# Designing a nanobody against a DUF4258 domain-containing protein

The target, a bacterial DUF4258 domain-containing protein: MKVLQQMRQAIRQQKYRISSHANDEMADDFLEAADIENIIFTGKIMRKFTHDPRGARYEVLGDTMDSRRAYAVCRLLASGTFLIITAYVEEKR

The starting nanobody, numbered sequentially along the chain: DVQLQESGGGLVQAGGSLRLSCAASGSITSFQVAGWWRQAPGKEREFVARISKKGRIFLADSVKGRFTISIDSAENTLALQMNRLKPEDTAVYYCFAYNGTQYWGQGTQVTVSS

Co-folded model of the target and the binder:
Amino acid sequence: MKVLQQMRQAIRQQKYRISSHANDEMADDFLEAADIENIIFTGKIMRKFTHDPRGARYEVLGDTMDSRRAYAVCRLLASGTFLIITAYVEEKR
Amino acid sequence: DVQLQESGGGLVQAGGSLRLSCAASGSITSFQVAGWWRQAPGKEREFVARISKKGRIFLADSVKGRFTISIDSAENTLALQMNRLKPEDTAVYYCFAYNGTQYWGQGTQVTVSS
């Protein structure tokens, strides 16, 4: 199963976590958990970093629940859990 | 399973006001996000306003200062108060809610004449 499909499955099962750091950054951009979920459901992996010793990292760009483009950055932990380590709206113009 | 039904649309002169309501078959306060989108003829559906379960409100720039979103827990409805309406606000307005699944109403027409 491709990693994006695994992320989406984890969201449907509510088997993912949002870090305290990500929650703080989400507040700054008016992002809720629902936005993270929609980013993953609508988005594409734009970058991946599989050499990270803390677990593979994936940067997903997708849509929020209010049509903003935003990144959700996920880490796949050794336990198999996806952790949202940060999220932010794509650079404003 | 949840059903959403909009009401309150109609024809109004520019500068006027309308209040849209959205009745939900389930508890409206149980959704992570509820809100309003609109679609003008020939255009894509666009975001208008949303309110989160914690009461956090977010409005599109084009309606800030003119539109207000609220939940009436007693009536189990989501409301959109639209003031100082402009012809460019003319659209079909859709109620929207999310709880892991997206729910959409059928839409209500708002027409603003000059």

Every structure and binding outcome described here is computed, and none has been measured.

## CDR2 and the target's loops

Under R50I, predicted affinity for the target falls sharply. In the starting design, our first baseline, R50 of CDR2 forms salt bridges with target D35 and D66 and hydrogen-bonds to the backbone of target F30. Isoleucine can do none of this, and the model no longer places the binder reliably. The arginine looks like an anchor.

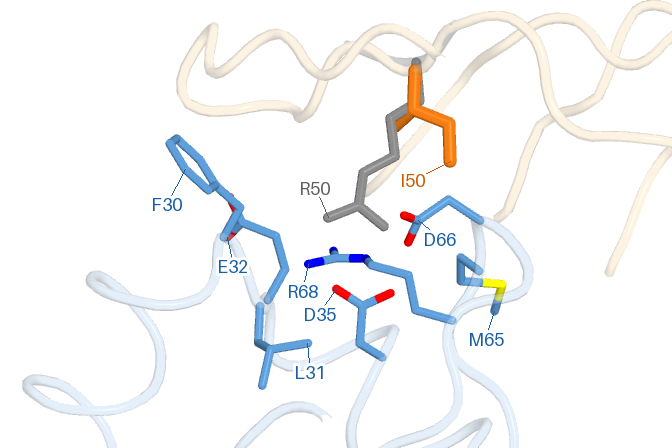
R50I near target F30, D35 and D66, laid onto the baseline pose, with the old side chain gray, the new one orange and target residues blue. In every panel, a dashed line is a polar contact in that particular model; the text goes by what most predictions agree on, which may be fewer bonds.

As a variant of the baseline, R50K/F58Y is predicted to be a much weaker binder, with no dependable pose. Lysine keeps the charge at 50 but lacks the broad guanidinium group that can engage several partners at once. Tyrosine adds a hydroxyl where F58, also in CDR2, rests against target F30, D66 and R68. Either edit could contribute.

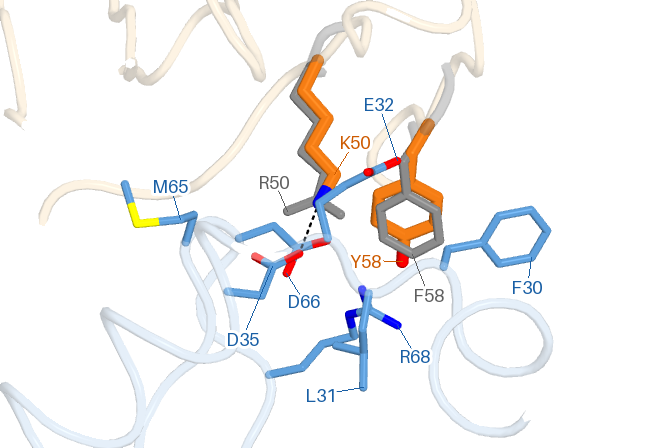
R50K/F58Y beside target F30, D35, D66 and R68.

R50Y/F58W gives a large predicted loss of affinity. The binder's placement becomes uncertain. Tyrosine cannot replace the salt bridges of R50, and tryptophan may crowd the space F58 occupies.

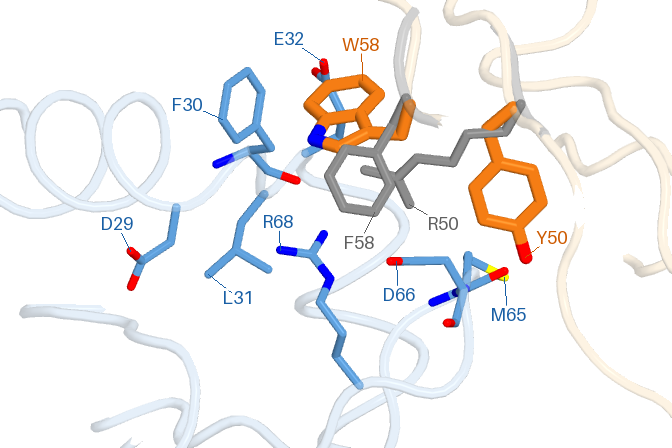
R50Y/F58W on the baseline pose, near target F30, D66 and R68.

Swapped into the baseline, F58R boosts predicted binding. The arginine still lies against target F30, D66 and R68, and adds a salt bridge to D66 and a hydrogen bond to its backbone. These apparently outweigh the nearby positive charge of target R68. This design becomes the baseline.

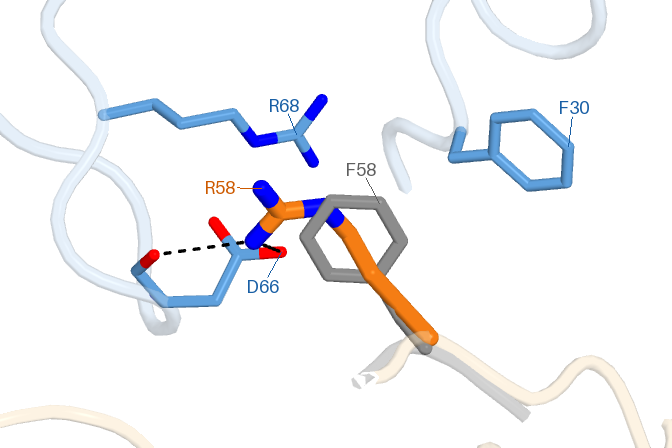
F58R with target F30, D66 and R68.

In the A34T/R56K/R58K variant, the modelled bond with the target is far weaker than in the baseline. Binder A34, in CDR1, makes no steady contact, while R56 of CDR2 pairs with target E32 and R58 with target D66. Both lysines preserve charge, yet no convincing complex emerges, and this design cannot separate their effects from the threonine's.

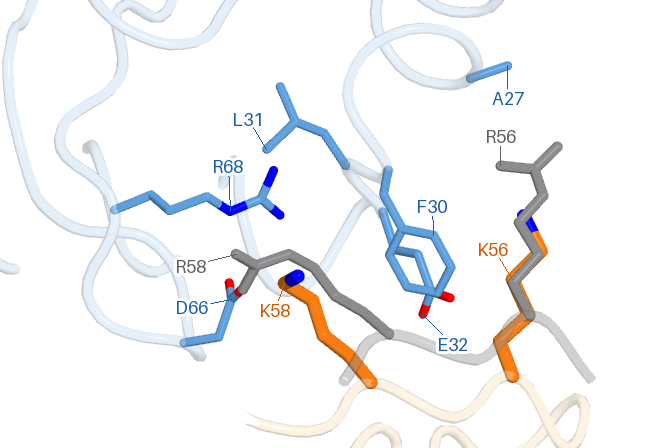
R56K and R58K near target F30, E32, D66 and R68.

## CDR1 and its neighbours

Under Q32E, predicted affinity goes down. Binder Q32 sits against target A34, in a helix, and hydrogen-bonds to its backbone. The glutamate loses both interactions and brings a negative charge near target E37. Framework W37 picks up a contact with target D66, evidently too little to compensate.

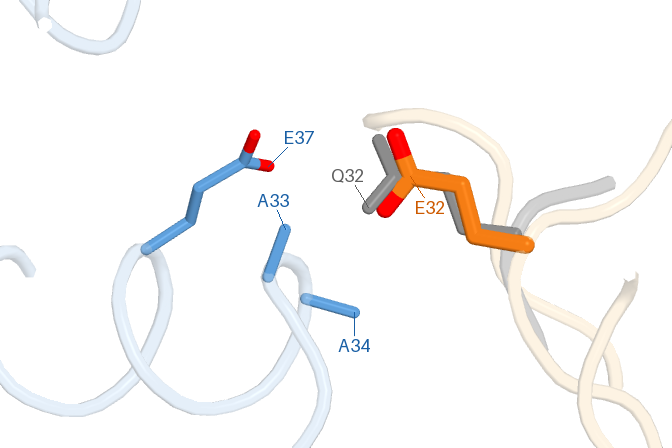
Binder Q32E beside target A33, A34 and E37.

R50K/R58Q/F96N is expected to bind much more weakly than the baseline. It replaces both arginines that hold target D66, and puts a small polar residue where F96 of CDR3 touches target M65. With electrostatic and hydrophobic contacts disturbed together, the model finds no pose it trusts.

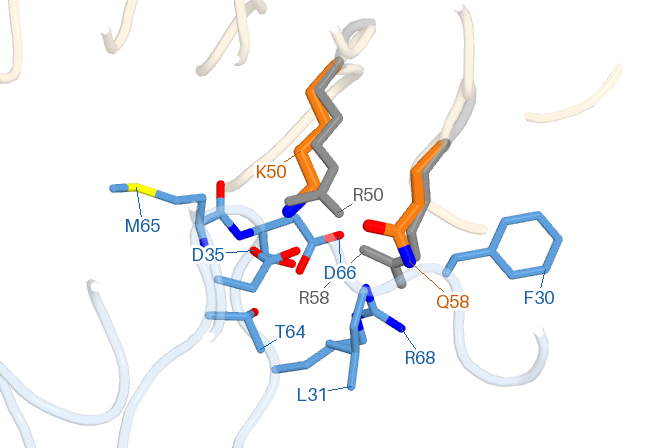
R50K and R58Q on the baseline pose, near target D35, D66 and R68.

Q32K/R50N/R58F brings a steep predicted drop in affinity, and the docking is unresolved. Phenylalanine at 58 was workable in the start, so suspicion falls more on asparagine, too short and uncharged to stand in for R50, or on the lysine replacing Q32 at the target helix.

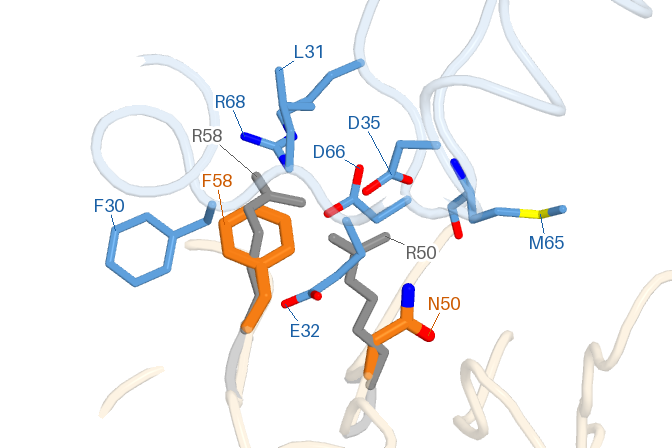
R50N and R58F on the baseline pose, near target F30, D35 and D66.

Introduced into the baseline, S52H/R58H severely impairs predicted binding. S52, in CDR2, hydrogen-bonds to target E32. Histidine at 58 is shorter than arginine and mostly neutral, so it probably forfeits the salt bridge to target D66. Without a reliable structure, the effect of H52 stays open.

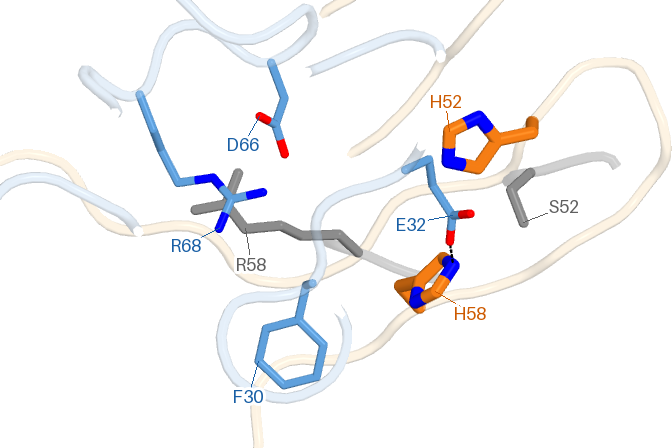
S52H/R58H with target F30, E32, D66 and R68.

In the Q32S/V33L variant, the predicted bond with the target is stronger than in the baseline. Serine gives up the glutamine's hydrogen bond and only grazes target A34. Next door, where V33 hardly reached that alanine, leucine settles against target E32, A34 and M65. The added packing is a plausible explanation, though neither edit is tested alone. Both are carried forward.

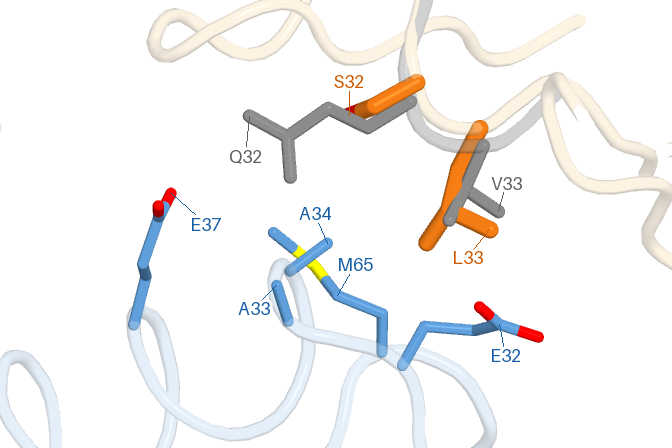
Binder Q32S/V33L facing target E32, A34 and M65.

## CDR3 and the surrounding surface

Under R50M/R58D/Y98H, computed affinity plunges. The binder moves to a different pose, with M50 on target T42 and D58 paired with target R8. H98, in CDR3, keeps the tyrosine's contacts with target A34 and M65 and its hydrogen bond to E37, and also reaches F41. Losing both arginines probably releases the binder from target D66.

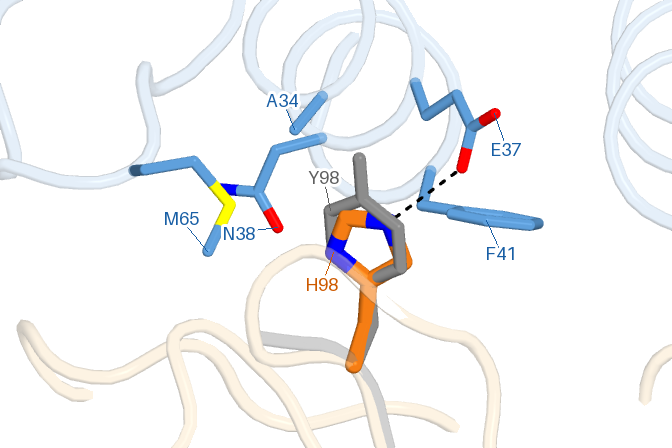
Y98H near target A34, E37, F41 and M65, with the old binder laid onto the new pose.

As a variant of the baseline, S52Y/Q102V is a far weaker binder in the prediction. Tyrosine may be too large for the place S52 occupies against target E32, while valine shortens the CDR3 side chain that touches target M65. The pose is too uncertain to tell which matters.

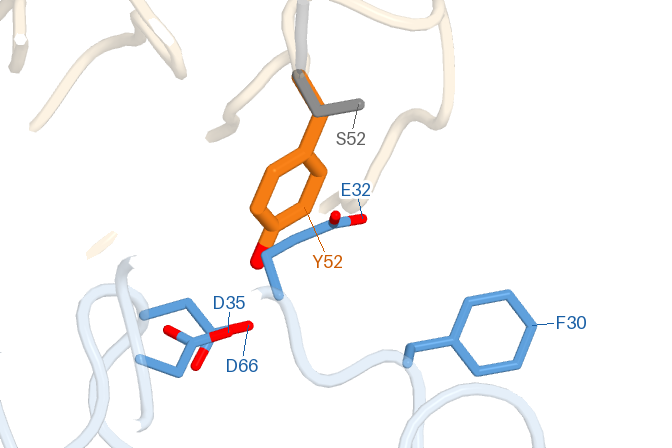
S52Y on the baseline pose, near target F30, E32, D35 and D66.

L33I/S52T leaves predicted affinity about level. Isoleucine keeps the contacts with target E32 and A34 but loses M65, and threonine sits against target E32 as serine did. These conservative edits seem tolerated together, but the baseline stays as it is.

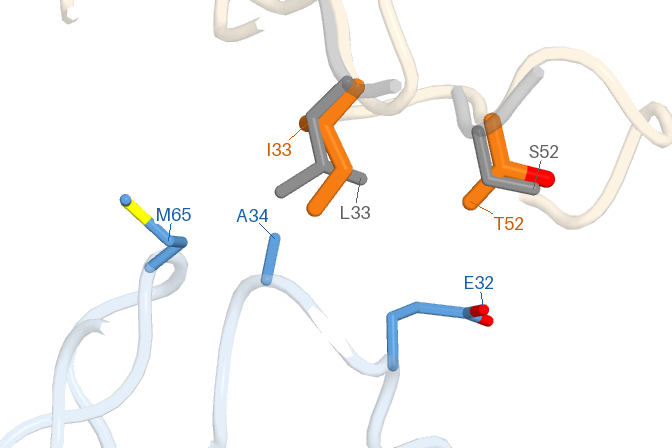
L33I/S52T with target E32, A34 and M65.

Swapped into the baseline, F96L/Y98P greatly weakens modelled binding and leaves no credible pose. F96 only brushes target M65 here, whereas Y98 covers target A34 and M65 and hydrogen-bonds to E37. Proline removes both ring and hydroxyl and constrains the CDR3 backbone, making it the likelier cause.

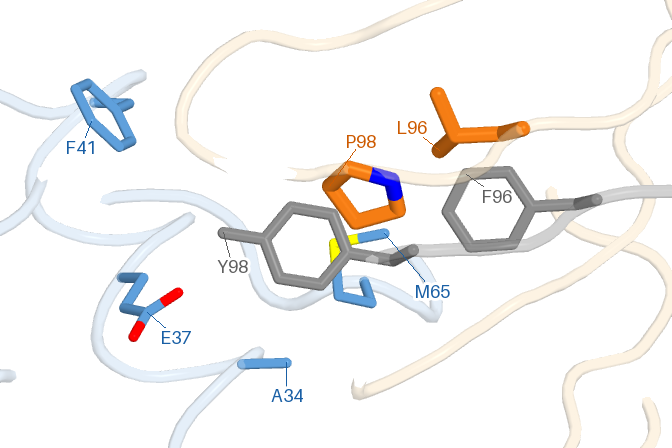
F96L/Y98P near target A34, E37 and M65.

In the R50A/R58S variant, the predicted bond is much weaker than in the baseline. These small side chains cannot make the arginines' salt bridges to target D35 and D66, and the binder has no well-defined placement.

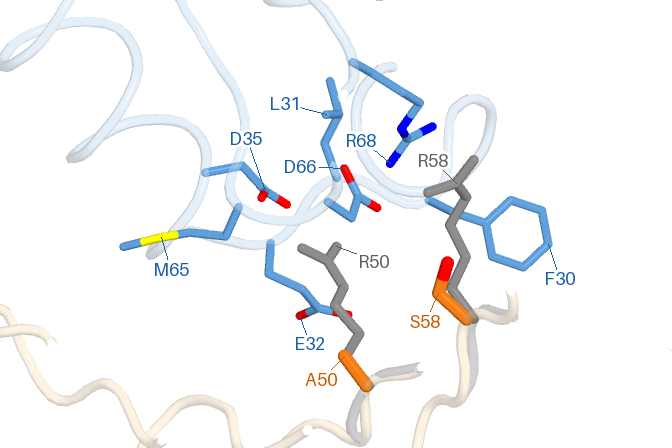
R50A/R58S on the baseline pose, near target D35, D66 and R68.

## Back to CDR1 and CDR2

Under the binder edit A34T, predicted affinity drops heavily. The pose changes, although neither residue makes steady contact with the target, so direct contacts do not explain the result. A branched side chain may disturb the nanobody's own packing. This edit could also have been enough to sink A34T/R56K/R58K.

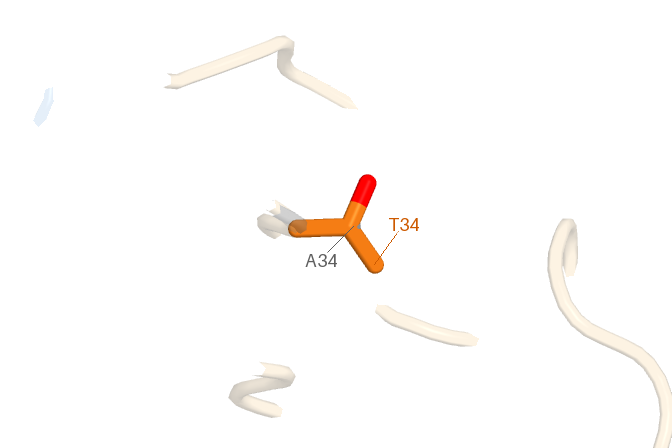
Binder A34T, with the old binder laid onto the new pose and no target residue close enough to draw.

As a variant of the baseline, S32E/S52H/I57T is predicted to be a stronger binder. Binder E32 now lies against target A33 and A34 and hydrogen-bonds to both backbones, despite the nearby target E37. H52 adds a hydrogen bond to target E32, against which R56 stops packing. Position 57, in CDR2, has no steady contact before or after.

Glutamate at 32 hurt earlier, so context seems to matter: L33 or the accompanying edits may help it reach the backbone. Likewise, H52 now has R58 alongside it instead of H58. No single edit can take the credit, and all three enter the baseline.

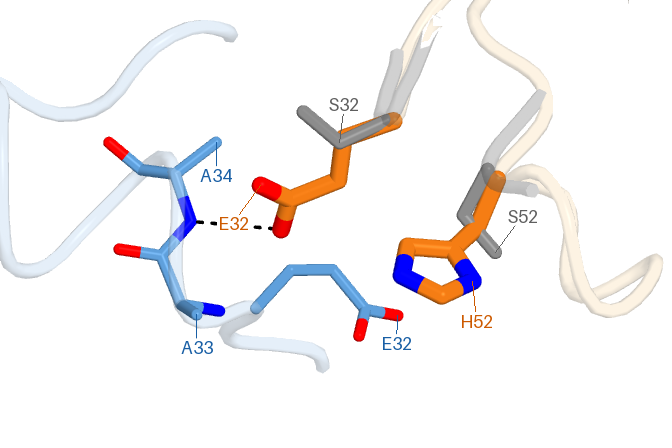
Binder S32E and S52H with target E32, A33 and A34.

R58E produces a large predicted loss of affinity, and the model cannot settle on a complex. The salt bridge to target D66 presumably gives way to repulsion, which the proximity of target R68 does not offset.

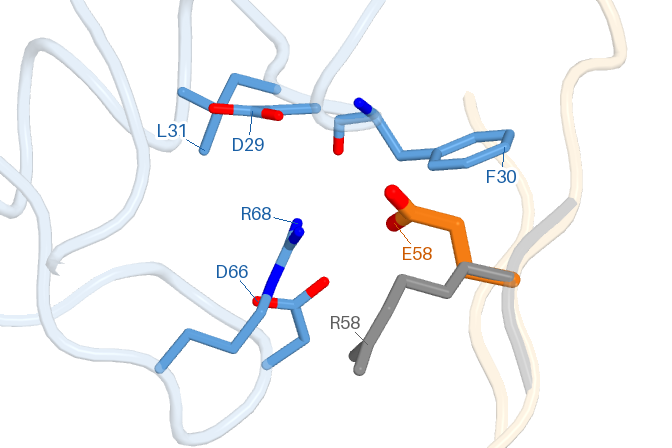
R58E on the baseline pose, near target F30, D66 and R68.

Placed in the baseline, R50E/R58M/Y98F badly impairs predicted binding. Glutamate at 50 would face target D35 and D66, methionine cannot form a salt bridge, and phenylalanine lacks the hydroxyl for target E37. No trustworthy pose remains, and the individual costs are unknown.

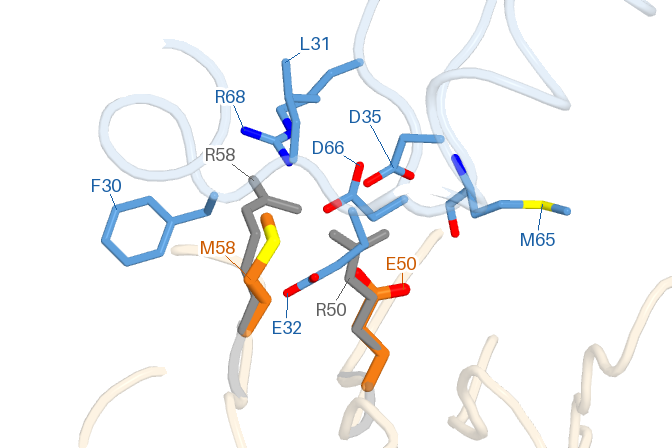
R50E and R58M on the baseline pose, near target D35, D66 and R68.

## What this target wants

The best design carries Q32E/V33L/S52H/I57T/F58R relative to the start. It is predicted to bind far better, with a confidently modelled interface.

Its sequence: DVQLQESGGGLVQAGGSLRLSCAASGSITSFELAGWWRQAPGKEREFVARIHKKGRTRLADSVKGRFTISIDSAENTLALQMNRLKPEDTAVYYCFAYNGTQYWGQGTQVTVSS

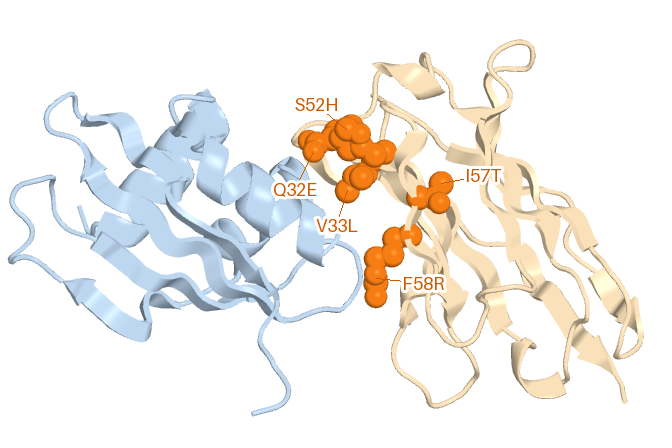
The final complex, target pale blue and binder pale orange, with side chains that differ from the start as orange spheres.

Above all, the predictions favor arginines at binder positions 50 and 58, converging on target D66, with R50 also holding D35 and the F30 backbone. Every design replacing R50 fares far worse, though only isoleucine is tested alone. At 58, arginine beats phenylalanine, and glutamate is strongly disfavored.

Around that core, the predictions favor a leucine-sized aliphatic residue at 33 and keeping Y98, both against target A34 and M65, with the tyrosine's hydroxyl reaching E37. Target E32 is met by H52 and a salt bridge from R56, though serine or threonine also serves at 52. Glutamate at binder 32 is favored only in a setting where it bonds to the backbone of target A33 and A34. F96 and Q102 add contacts with target M65, and Q102 hydrogen-bonds to N38, but neither is tested separately.

The predictions argue against acidic side chains facing target D35 and D66 and against threonine at binder 34. From combined edits only, they also caution against tyrosine at 52 and proline at 98.